The target is the energy-coupling factor transporter ATP-binding protein EcfA2, from Methanocorpusculaceae.

Target sequence: MRIVLDAARFAAGSFSLSADAVFSAGPHLISGRIGSGKSTLASALAGLSRPNSGKVVLDGCASPVLLMQFPEYQVTGATLSAEAASWGVLGTEPVFSLLDAKTGGRDPFSLSRGELKRLMLACVFAGDPDVLVLDEPYASLDPEAKGVLTGLIEDRRGITVVFSHETEFAPRNAVKWRIKDGGLVRE

Starting minibinder: DERRREFREAMAEILERAERGTPKVRRELGVIAHVLLEEAGDPEGQREFRERFLEVLRRRRARQ

The predicted pose of the binder on its target:
Amino acid sequence: MRIVLDAARFAAGSFSLSADAVFSAGPHLISGRIGSGKSTLASALAGLSRPNSGKVVLDGCASPVLLMQFPEYQVTGATLSAEAASWGVLGTEPVFSLLDAKTGGRDPFSLSRGELKRLMLACVFAGDPDVLVLDEPYASLDPEAKGVLTGLIEDRRGITVVFSHETEFAPRNAVKWRIKDGGLVRE
Amino acid sequence: DERRREFREAMAEILERAERGTPKVRRELGVIAHVLLEEAGDPEGQREFRERFLEVLRRRRARQ
């Protein structure tokens, strides 16, 4: 399984990004400045947008999942339990256990950004998709939660693409990429 | 600029479609809106859209 960026070009008002790349199974870490096209690239890898020219090809994999930097935009459930169920999750998750009897009836929008992110991370990892795209998943996590997240990423067999500047908790086996000068380059 | 104008003009339609849509459609519209906000470089539009999108979700839940 792999994702192929074949002469892919993304352009919108404030940026232009060209990419020729292959993402094989395992973790990939992409860094880049604000406004460099990170979210556009993330949505393209998730099949939610197309490049202006060239191609994004999912080869031997299907149905990618994206968790956005601002997870509020992806909330569909009226309660934490309903939100988890919308991702196919039932029961208690380990360190991200916001789904116990005391909290399952809460409105997802009553959670802090960090709490909501932890819930949504638990949901997408439980689904274990072939392709998982994570936009700034380390933001708003304490060090213990970052360590758990890194372990979850490292344990996946599918393609995991992480948009982050994280260094201390970065997955040790990650292929590293940088968006620089309007291009996606391997580091 | 023109990108910001385009997003702001479309915001009401995005929110209306999110109100009527299935959970899958709402999730996808959330992604699309986030990308458009980032591409437009419009922090005030980002805050306004977030507040209105959350209100749509609250209204949607009240109908359930």
């Amino acid at each position: 399984m792999r994702i192929v960026l074949d002469a892919a070009r993304f352009a919108a008002g404030s940026f232009s990004l060209s990419a020729d790349a292959v993402f094989s199974a395992g973790p990939h870490l992409i860094s880049g400045r604000i406004g460099s096209g990170k979210s556009t690239l993330a949505s393209a890898l998730a099949g939610l947008s197309r490049p202006n020219s060239g191609k994004v090809v999912l080869d031997g994999c299907a149905s990618p999942v994206l968790l956005m930097q601002f997870p509020e935009y992806q909330v569909t459930g009226a309660t934490l339990s309903a939100e988890a169920a919308s991702w196919g999750v039932l029961g208690t998750e380990p360190v991200f256990s916001l789904l116990d009897a005391k909290t399952g009836g809460r409105d997802p929008f009553s959670l802090s950004r960090g709490e909501l992110k932890r819930l949504m991370l638990a949901c997408v990892f439980a689904g274990d998709p072939d392709v998982l795209v994570l936009d700034e998943p380390y933001a708003s996590l304490d060090p213990e939660a970052k360590g758990v997240l890194t372990g979850l990423i490292e344990d996946r067999r599918g393609i995991t693409v992480v948009f982050s500047h994280e260094t201390e908790f970065a997955p040790r086996n990650a292929v590293k990429w940088r968006i620089k000068d309007g291009g996606l380059v391997r580091e | 600029d023109e990108r910001r104008r385009e997003f702001r003009e479309a915001m009401a339609e995005i929110l209306e479609r999110a109100e009527r849509g299935t959970p899958k459609v709402r999730r996808e519209l959330g992604v699309i809106a986030h990308v458009l906000l980032e591409e437009a470089g419009d922090p005030e539009g980002q805050r306004e859209f977030r507040e209105r999108f959350l209100e749509v979700l609250r209204r949607r839940r009240a109908r359930q």

Every structure here, and the effect of every swap in the binder, is inferred from computer prediction rather than measured.

Q: Is it harmful or helpful to put phenylalanine in place of His34 and tryptophan in place of Phe53?

A: Neither, the prediction suggests, so the starting design remains the running best. Phe34 keeps histidine's contacts with the target's Met68 and Tyr73 but loses Phe70. Trp53 still rests on the target's Tyr73 and adds a hydrogen bond to the backbone of its Val75. Both sites seem to tolerate a different ring.

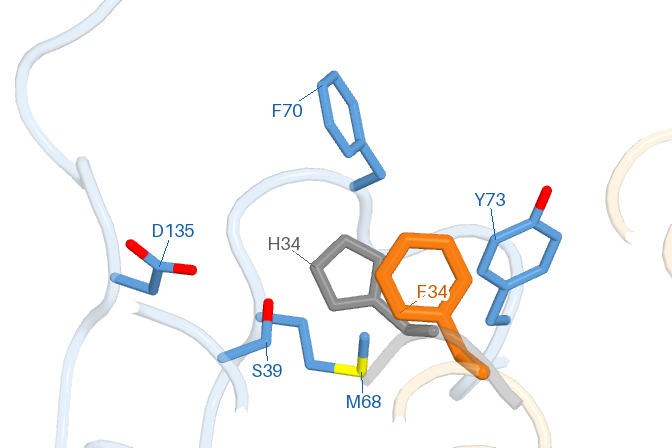
Phenylalanine in place of His34 near the target's Met68, Phe70 and Tyr73, with old side chains gray, new ones orange and target residues blue. Here and below, any dashes link polar atoms that lie close in one sampled model; a bond that most other predictions lack is treated as absent in the text.

Q: With tyrosine in place of Arg50 and aspartate in place of Phe53, does the variant bind less well than the running best?

A: Yes, it is predicted to, and it finds no reliable pose. In the binder's third helix, Arg50 forms a salt bridge with the target's Glu72, and Phe53 lies against its Tyr73. Tyrosine cannot supply that charge, and aspartate puts a charge where a nonpolar ring sat. Either could be costly.

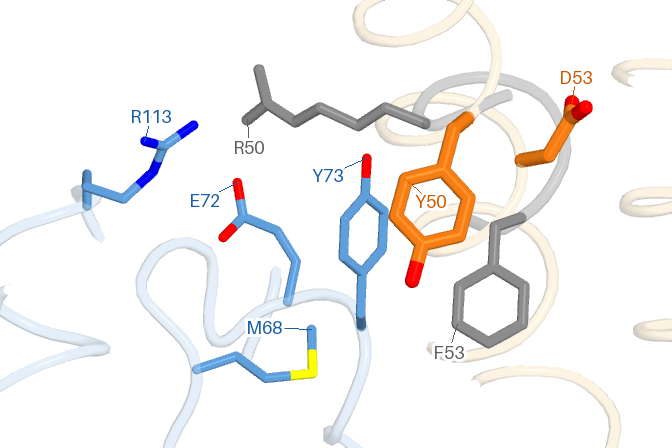
Tyrosine in place of Arg50 and aspartate in place of Phe53, overlaid on the earlier pose near the target's Glu72 and Tyr73.

Q: Do phenylalanine in place of His34, phenylalanine in place of Leu54 and glutamine in place of Leu57 weaken binding?

A: No, predicted binding strengthens greatly, and this becomes the running best. Phe34 keeps the target's Met68, Phe70 and Tyr73 and adds Ser39. Position 54 stays on the target's Glu72 and trades Phe109 for Tyr73. Leu57 lay against the target's Val75 and Phe109, whereas Gln57 only grazes the surface. The binder's Gln64 gains hydrogen bonding to the backbone of the target's Thr76. More rings around the target's Tyr73 may help, though no single swap can take the credit.

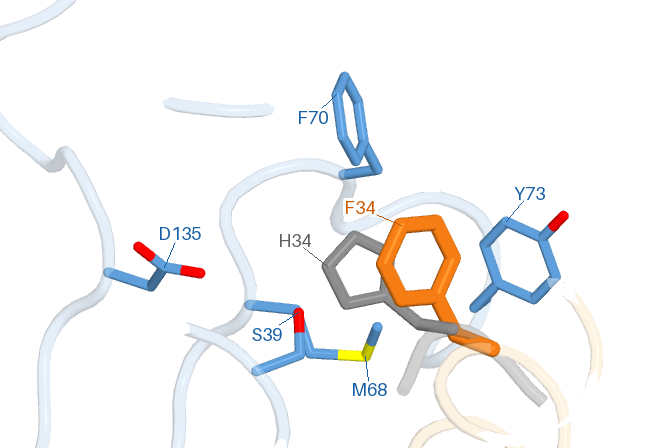
Phenylalanine in place of His34, beside the target's Ser39, Met68, Phe70 and Tyr73.

Q: I need a binder at least as good as the running best. Does a variant with isoleucine in place of Phe53 and histidine in place of Gln64 clear that bar?

A: No, it falls far short in the prediction, with no dependable placement. Isoleucine removes a ring from beside the target's Tyr73. Gln64, the binder's last residue, hydrogen-bonds to the target's backbone at Thr76 and Ala78, which a stiffer histidine may be unable to reach.

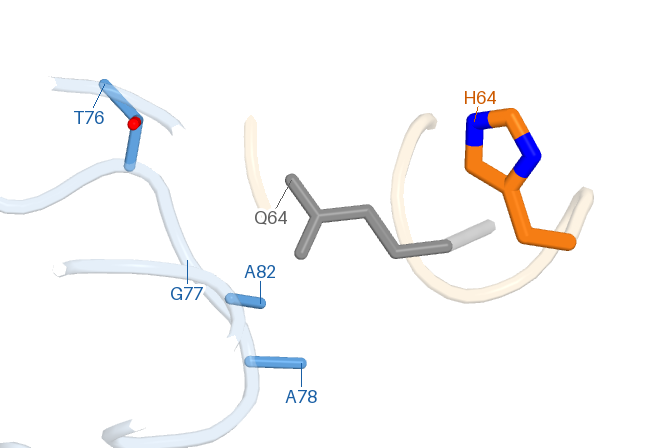
Histidine in place of Gln64, near the target's Thr76, Gly77 and Ala78.

Q: Are isoleucine in place of Gln57, serine in place of Arg61 and leucine in place of Gln64 harmful or helpful?

A: Very harmful, apparently: the model cannot settle on a pose. Gln57 has little contact to lose, but Arg61 stretches across the target's Thr76, Gly77, Ala78 and Phe109. Serine is probably too short for that, and leucine's side chain cannot hydrogen-bond as glutamine's can.

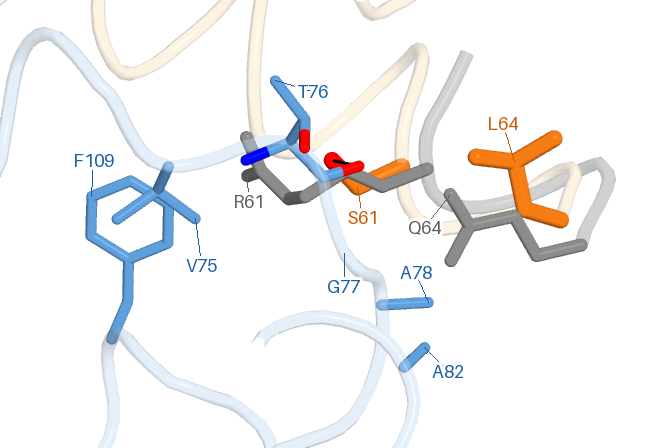
Serine in place of Arg61 and leucine in place of Gln64, near the target's Thr76, Ala78 and Phe109.

Q: Does the variant with arginine in place of Val31, glutamine in place of Val35 and asparagine in place of Glu38 bind less well than the running best?

A: Yes, far less well by prediction, and its position is uncertain. In the second helix, Val31 nestles among the target's Leu48, Leu66 and Met68, a greasy patch likely to resist a long, charged arginine. The other swaps may disturb the target's Ser39, which touches Val35 and hydrogen-bonds to Glu38.

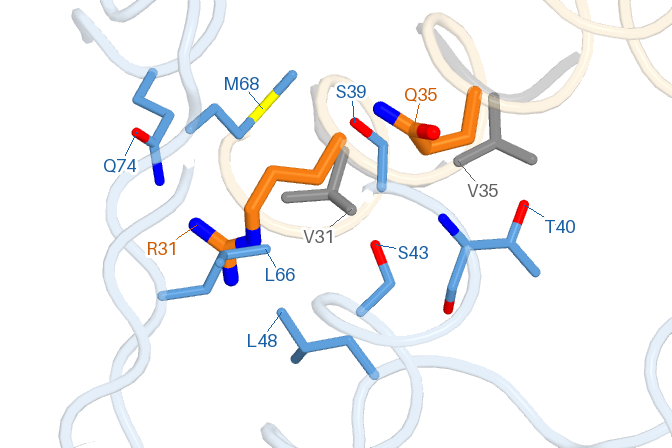
Arginine in place of Val31 and glutamine in place of Val35, near the target's Ser39, Leu48, Leu66 and Met68.

Q: Do alanine in place of Pro23, arginine in place of Val35 and tryptophan in place of Phe53 weaken binding?

A: No, computed binding looks about the same, and the running best stays. Ala23 keeps the target's Thr76 but loses Ser86, position 35 moves from the target's Ser39 to Ser43, and Trp53 stays on its Tyr73. Position 35 faces polar residues, which may explain why it can take a charge.

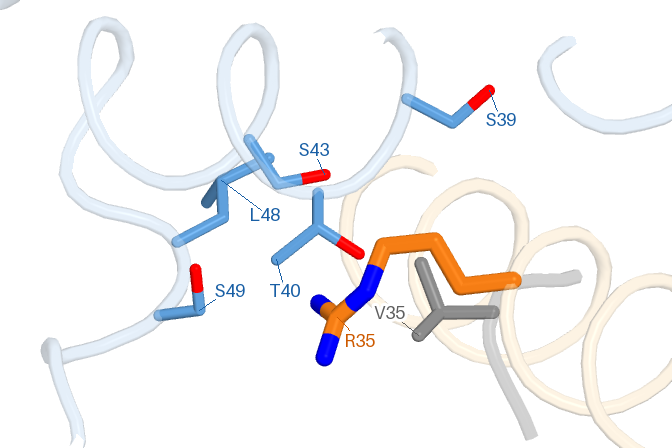
Arginine in place of Val35, near the target's Ser39 and Ser43.

Q: Does a variant with tryptophan in place of Phe34 and tyrosine in place of Phe54 at least match the running best?

A: No, it is expected to fall far short. Trp34 retains the target's Met68, Phe70 and Tyr73 but loses Ser39. Tyr54 leaves the target's Glu72 and Tyr73 for Phe109, and the binder's Leu37 also loses that tyrosine. Despite new hydrogen bonds elsewhere, the bulkier side chains may fit this cluster less snugly.

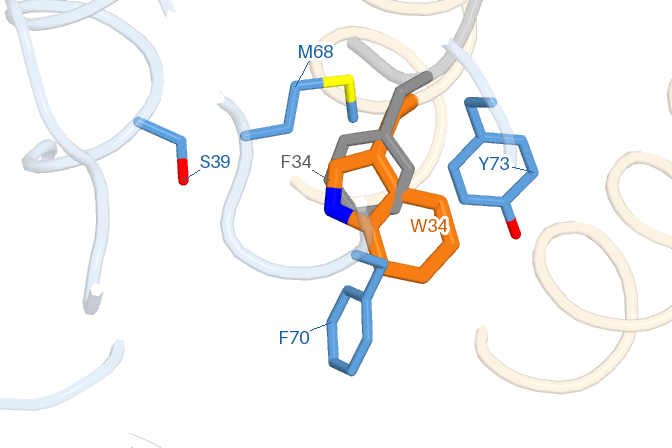
Tryptophan in place of Phe34, beside the target's Met68, Phe70 and Tyr73.

Q: Is it harmful or helpful to put methionine in place of Arg50 and arginine in place of Gln64?

A: Harmful, according to the model. In the running best, Arg50 hydrogen-bonds to the target's Tyr73, while methionine merely leans on it. Arg64 makes no lasting contact, giving up glutamine's bonds to the target's Thr76 and Ala78. Both polar links may matter.

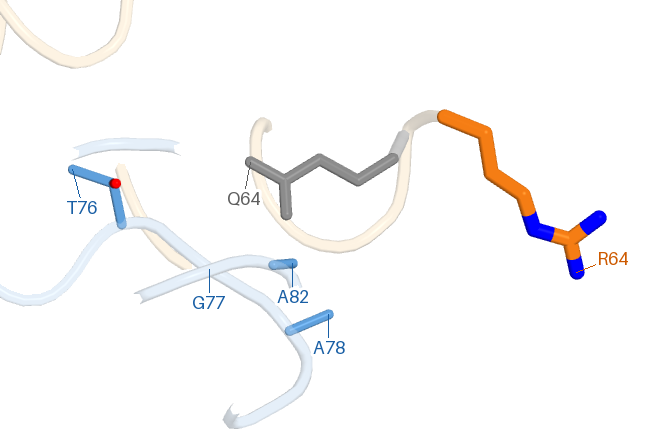
Arginine in place of Gln64, near the target's Thr76, Gly77 and Ala78.

Q: With isoleucine in place of Arg27, valine in place of Arg61 and threonine in place of Gln64, does the variant bind less well than the running best?

A: Yes, predicted binding is far poorer, with no trustworthy pose. Arg27, in the second helix, lies along the target's Gln74 and Trp87 and hydrogen-bonds to both the side chain and backbone of its Ser86. All three replacements are short and branched, and probably cannot reach the old partners.

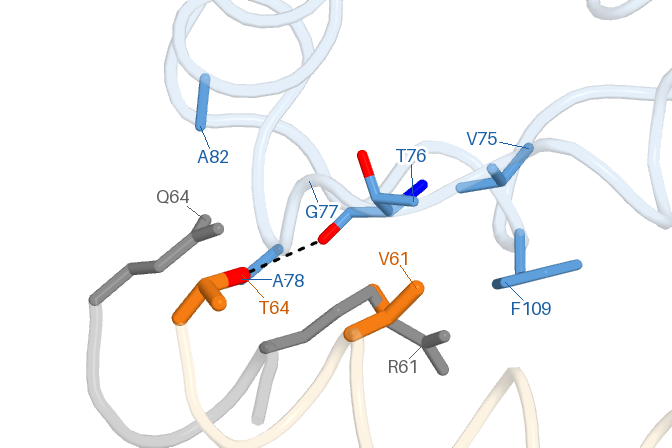
Valine in place of Arg61 and threonine in place of Gln64, near the target's Thr76, Ala78 and Phe109.

Q: Do alanine in place of Pro23 and leucine in place of Phe49 weaken binding?

A: No, they greatly strengthen it in the prediction, and both join the running best. Ala23 again keeps the target's Thr76 and loses Ser86, and Gln64 now also rests against the target's Ala78. Neither Phe49 nor Leu49 steadily touches the target here. These small changes do not explain the gain, and Ala23 brought no evident benefit alongside different swaps earlier.

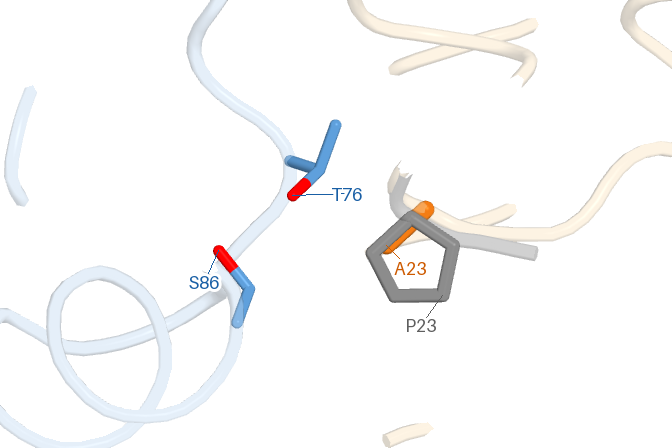
Alanine in place of Pro23, near the target's Thr76 and Ser86.

Q: The bar is still the running best. Does a variant with isoleucine in place of Arg27 and leucine in place of Phe34 clear it?

A: No, the model puts it far below and cannot place it firmly. Isoleucine cannot make arginine's side-chain hydrogen bonds to the target's Ser86, and leucine offers no flat ring to its Met68, Phe70 and Tyr73. Either loss might be enough.

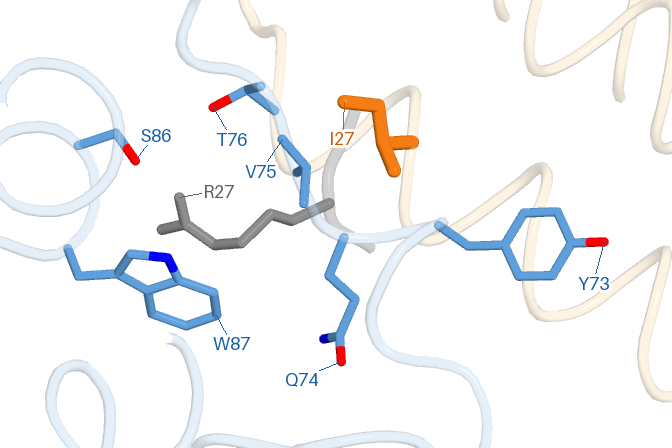
Isoleucine in place of Arg27, near the target's Gln74, Ser86 and Trp87.

Q: Are serine in place of Arg8, alanine in place of Ile32 and methionine in place of Val56 harmful or helpful?

A: Harmful, the prediction says. Ile32 just brushes the target's Leu48, and alanine loses even that. Positions 8 and 56 make no persistent target contact before or after. The contacts explain little, and the cost may lie within the binder's own fold.

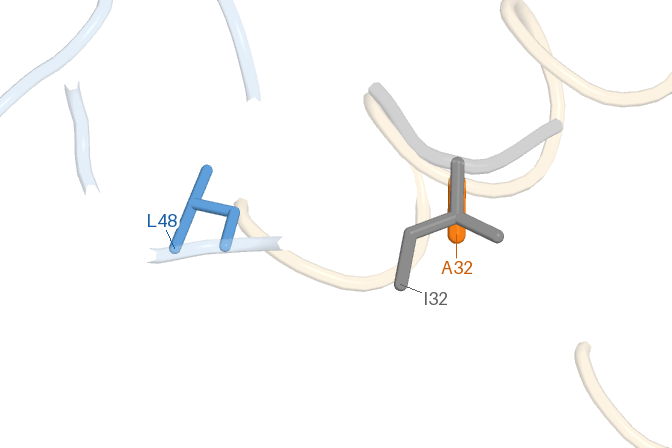
Alanine in place of Ile32, near the target's Leu48.

Q: Does the variant with methionine in place of Arg27, aspartate in place of Glu28 and lysine in place of Arg50 bind less well than the running best?

A: Yes, far less well in the model, which yields no convincing pose. Methionine is long but lacks arginine's hydrogen-bond donors for the target's Ser86. The other swaps preserve charge but shorten the reach, perhaps pulling position 28 from the target's Leu48 and position 50 from its Tyr73.

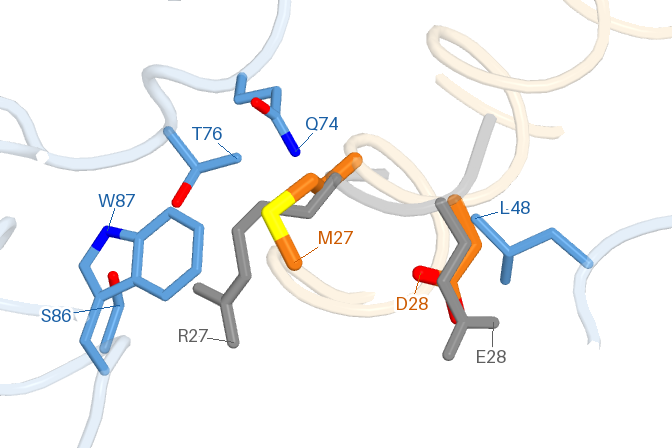
Methionine in place of Arg27 and aspartate in place of Glu28, near the target's Leu48, Ser86 and Trp87.

Q: Do glutamate in place of Arg27, tyrosine in place of Phe53 and alanine in place of Arg61 weaken binding?

A: Yes, predicted binding drops sharply and the pose becomes unreliable. Glutamate reverses the charge beside the target's Ser86 and Trp87, and alanine removes the long chain covering its Thr76 to Ala78 and Phe109. Tyr53 keeps a ring and seems the mildest swap, though it is not tested alone.

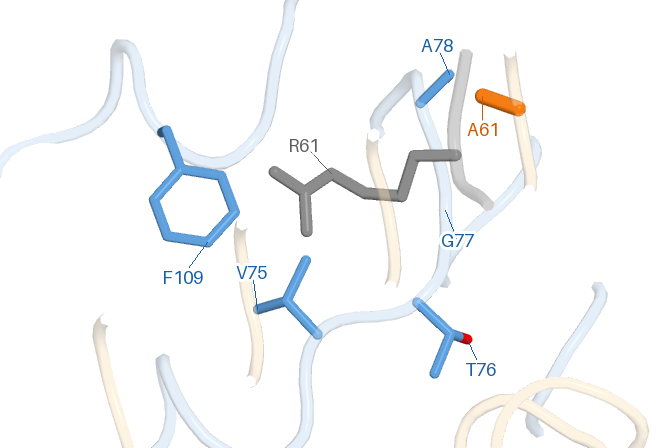
Alanine in place of Arg61, overlaid on the earlier pose near the target's Thr76, Ala78 and Phe109.

Q: Does a variant with proline in place of Ala23, arginine in place of Leu37 and lysine in place of Gln46 equal or beat the running best?

A: No, it is predicted to fall far short. Position 23 shifts from the target's Thr76 to Ser86, and position 46 stays out of contact. Arg37 gives up leucine's contact with the target's Tyr73 for a hydrogen bond to Ser39 and a salt bridge with Asp135. These new polar links apparently do not make up for what the three swaps cost.

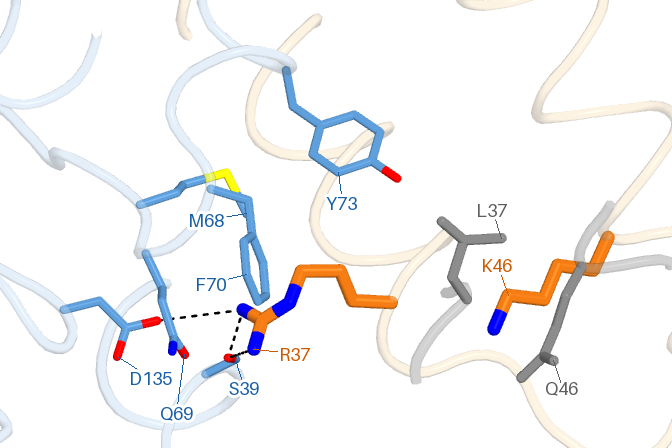
Arginine in place of Leu37 and lysine in place of Gln46, with the target's Ser39, Tyr73 and Asp135.

Q: Is it harmful or helpful to put isoleucine in place of Val35 and alanine in place of Glu55?

A: Neither, by prediction, so the running best stands. Isoleucine touches the target's Ser39 just as valine does, and position 55 has no regular target contact either way. Position 35 again seems to have room to spare.

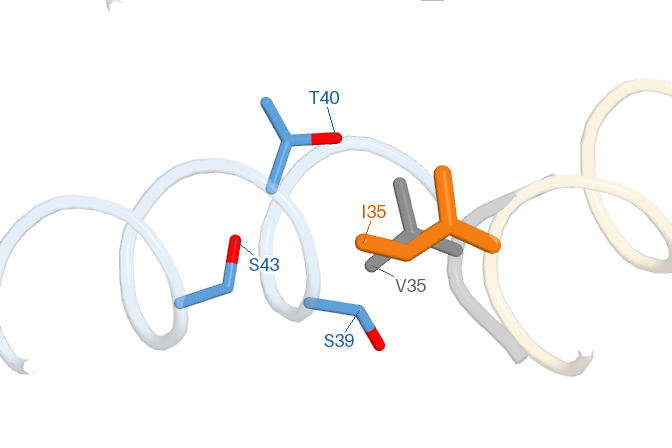
Isoleucine in place of Val35, near the target's Ser39, Thr40 and Ser43.

Q: With glutamine in place of Arg27 and histidine in place of Arg50, does the variant bind less well than the running best?

A: Yes, far less well as computed, with no settled pose. Both replacements can hydrogen-bond, but they are shorter than arginine and largely uncharged. Polarity alone may not preserve the links to the target's Ser86 and Tyr73.

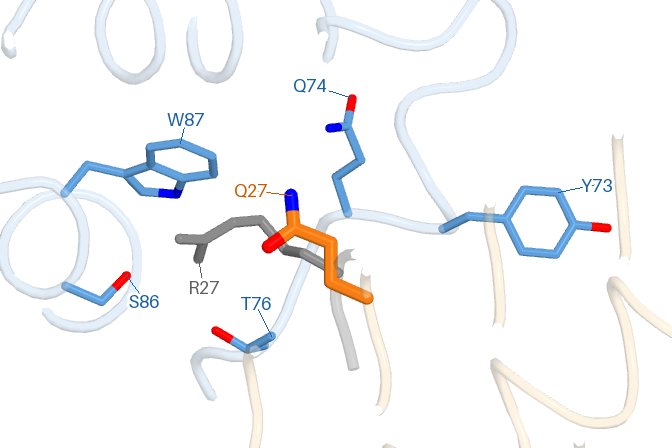
Glutamine in place of Arg27, near the target's Gln74, Ser86 and Trp87.

The best design overall carries Ala23, Phe34, Leu49, Phe54 and Gln57. It is predicted to bind far better than the starting design, with a confidently modelled interface.

Final sequence: DERRREFREAMAEILERAERGTAKVRRELGVIAFVLLEEAGDPEGQRELRERFFEVQRRRRARQ

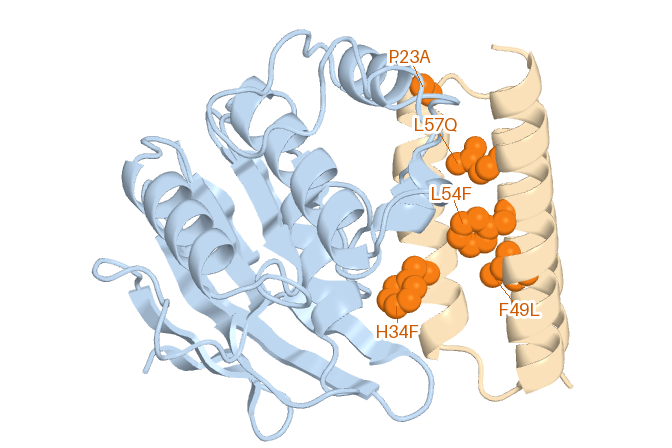
The final complex, with the target pale blue, the binder pale orange and side chains that differ from the start as orange spheres.

For this target, the predictions favor a nonpolar cluster around its Tyr73: phenylalanine at binder positions 34 and 54, leucine at 37, and phenylalanine or tryptophan at 53. They also favor a small hydrophobic residue at 31, against the target's Leu48, Leu66 and Met68.

Around that core, they favor long polar side chains. The binder's Arg27 meets the target's Gln74, Ser86 and Trp87, Arg50 bonds to its Tyr73, and Arg61 and Gln64 hold its loop from Thr76 to Ala78. Every variant replacing one of these four fares worse. Position 35 is permissive, while Ala23 and Leu49 are favored together for reasons the contacts leave unclear.

The predictions argue against shortening those long side chains, putting charge at 31, 37 or 53, and enlarging the rings at 34 and 54 together. Because every variant combines swaps, each preference for a single position remains an inference.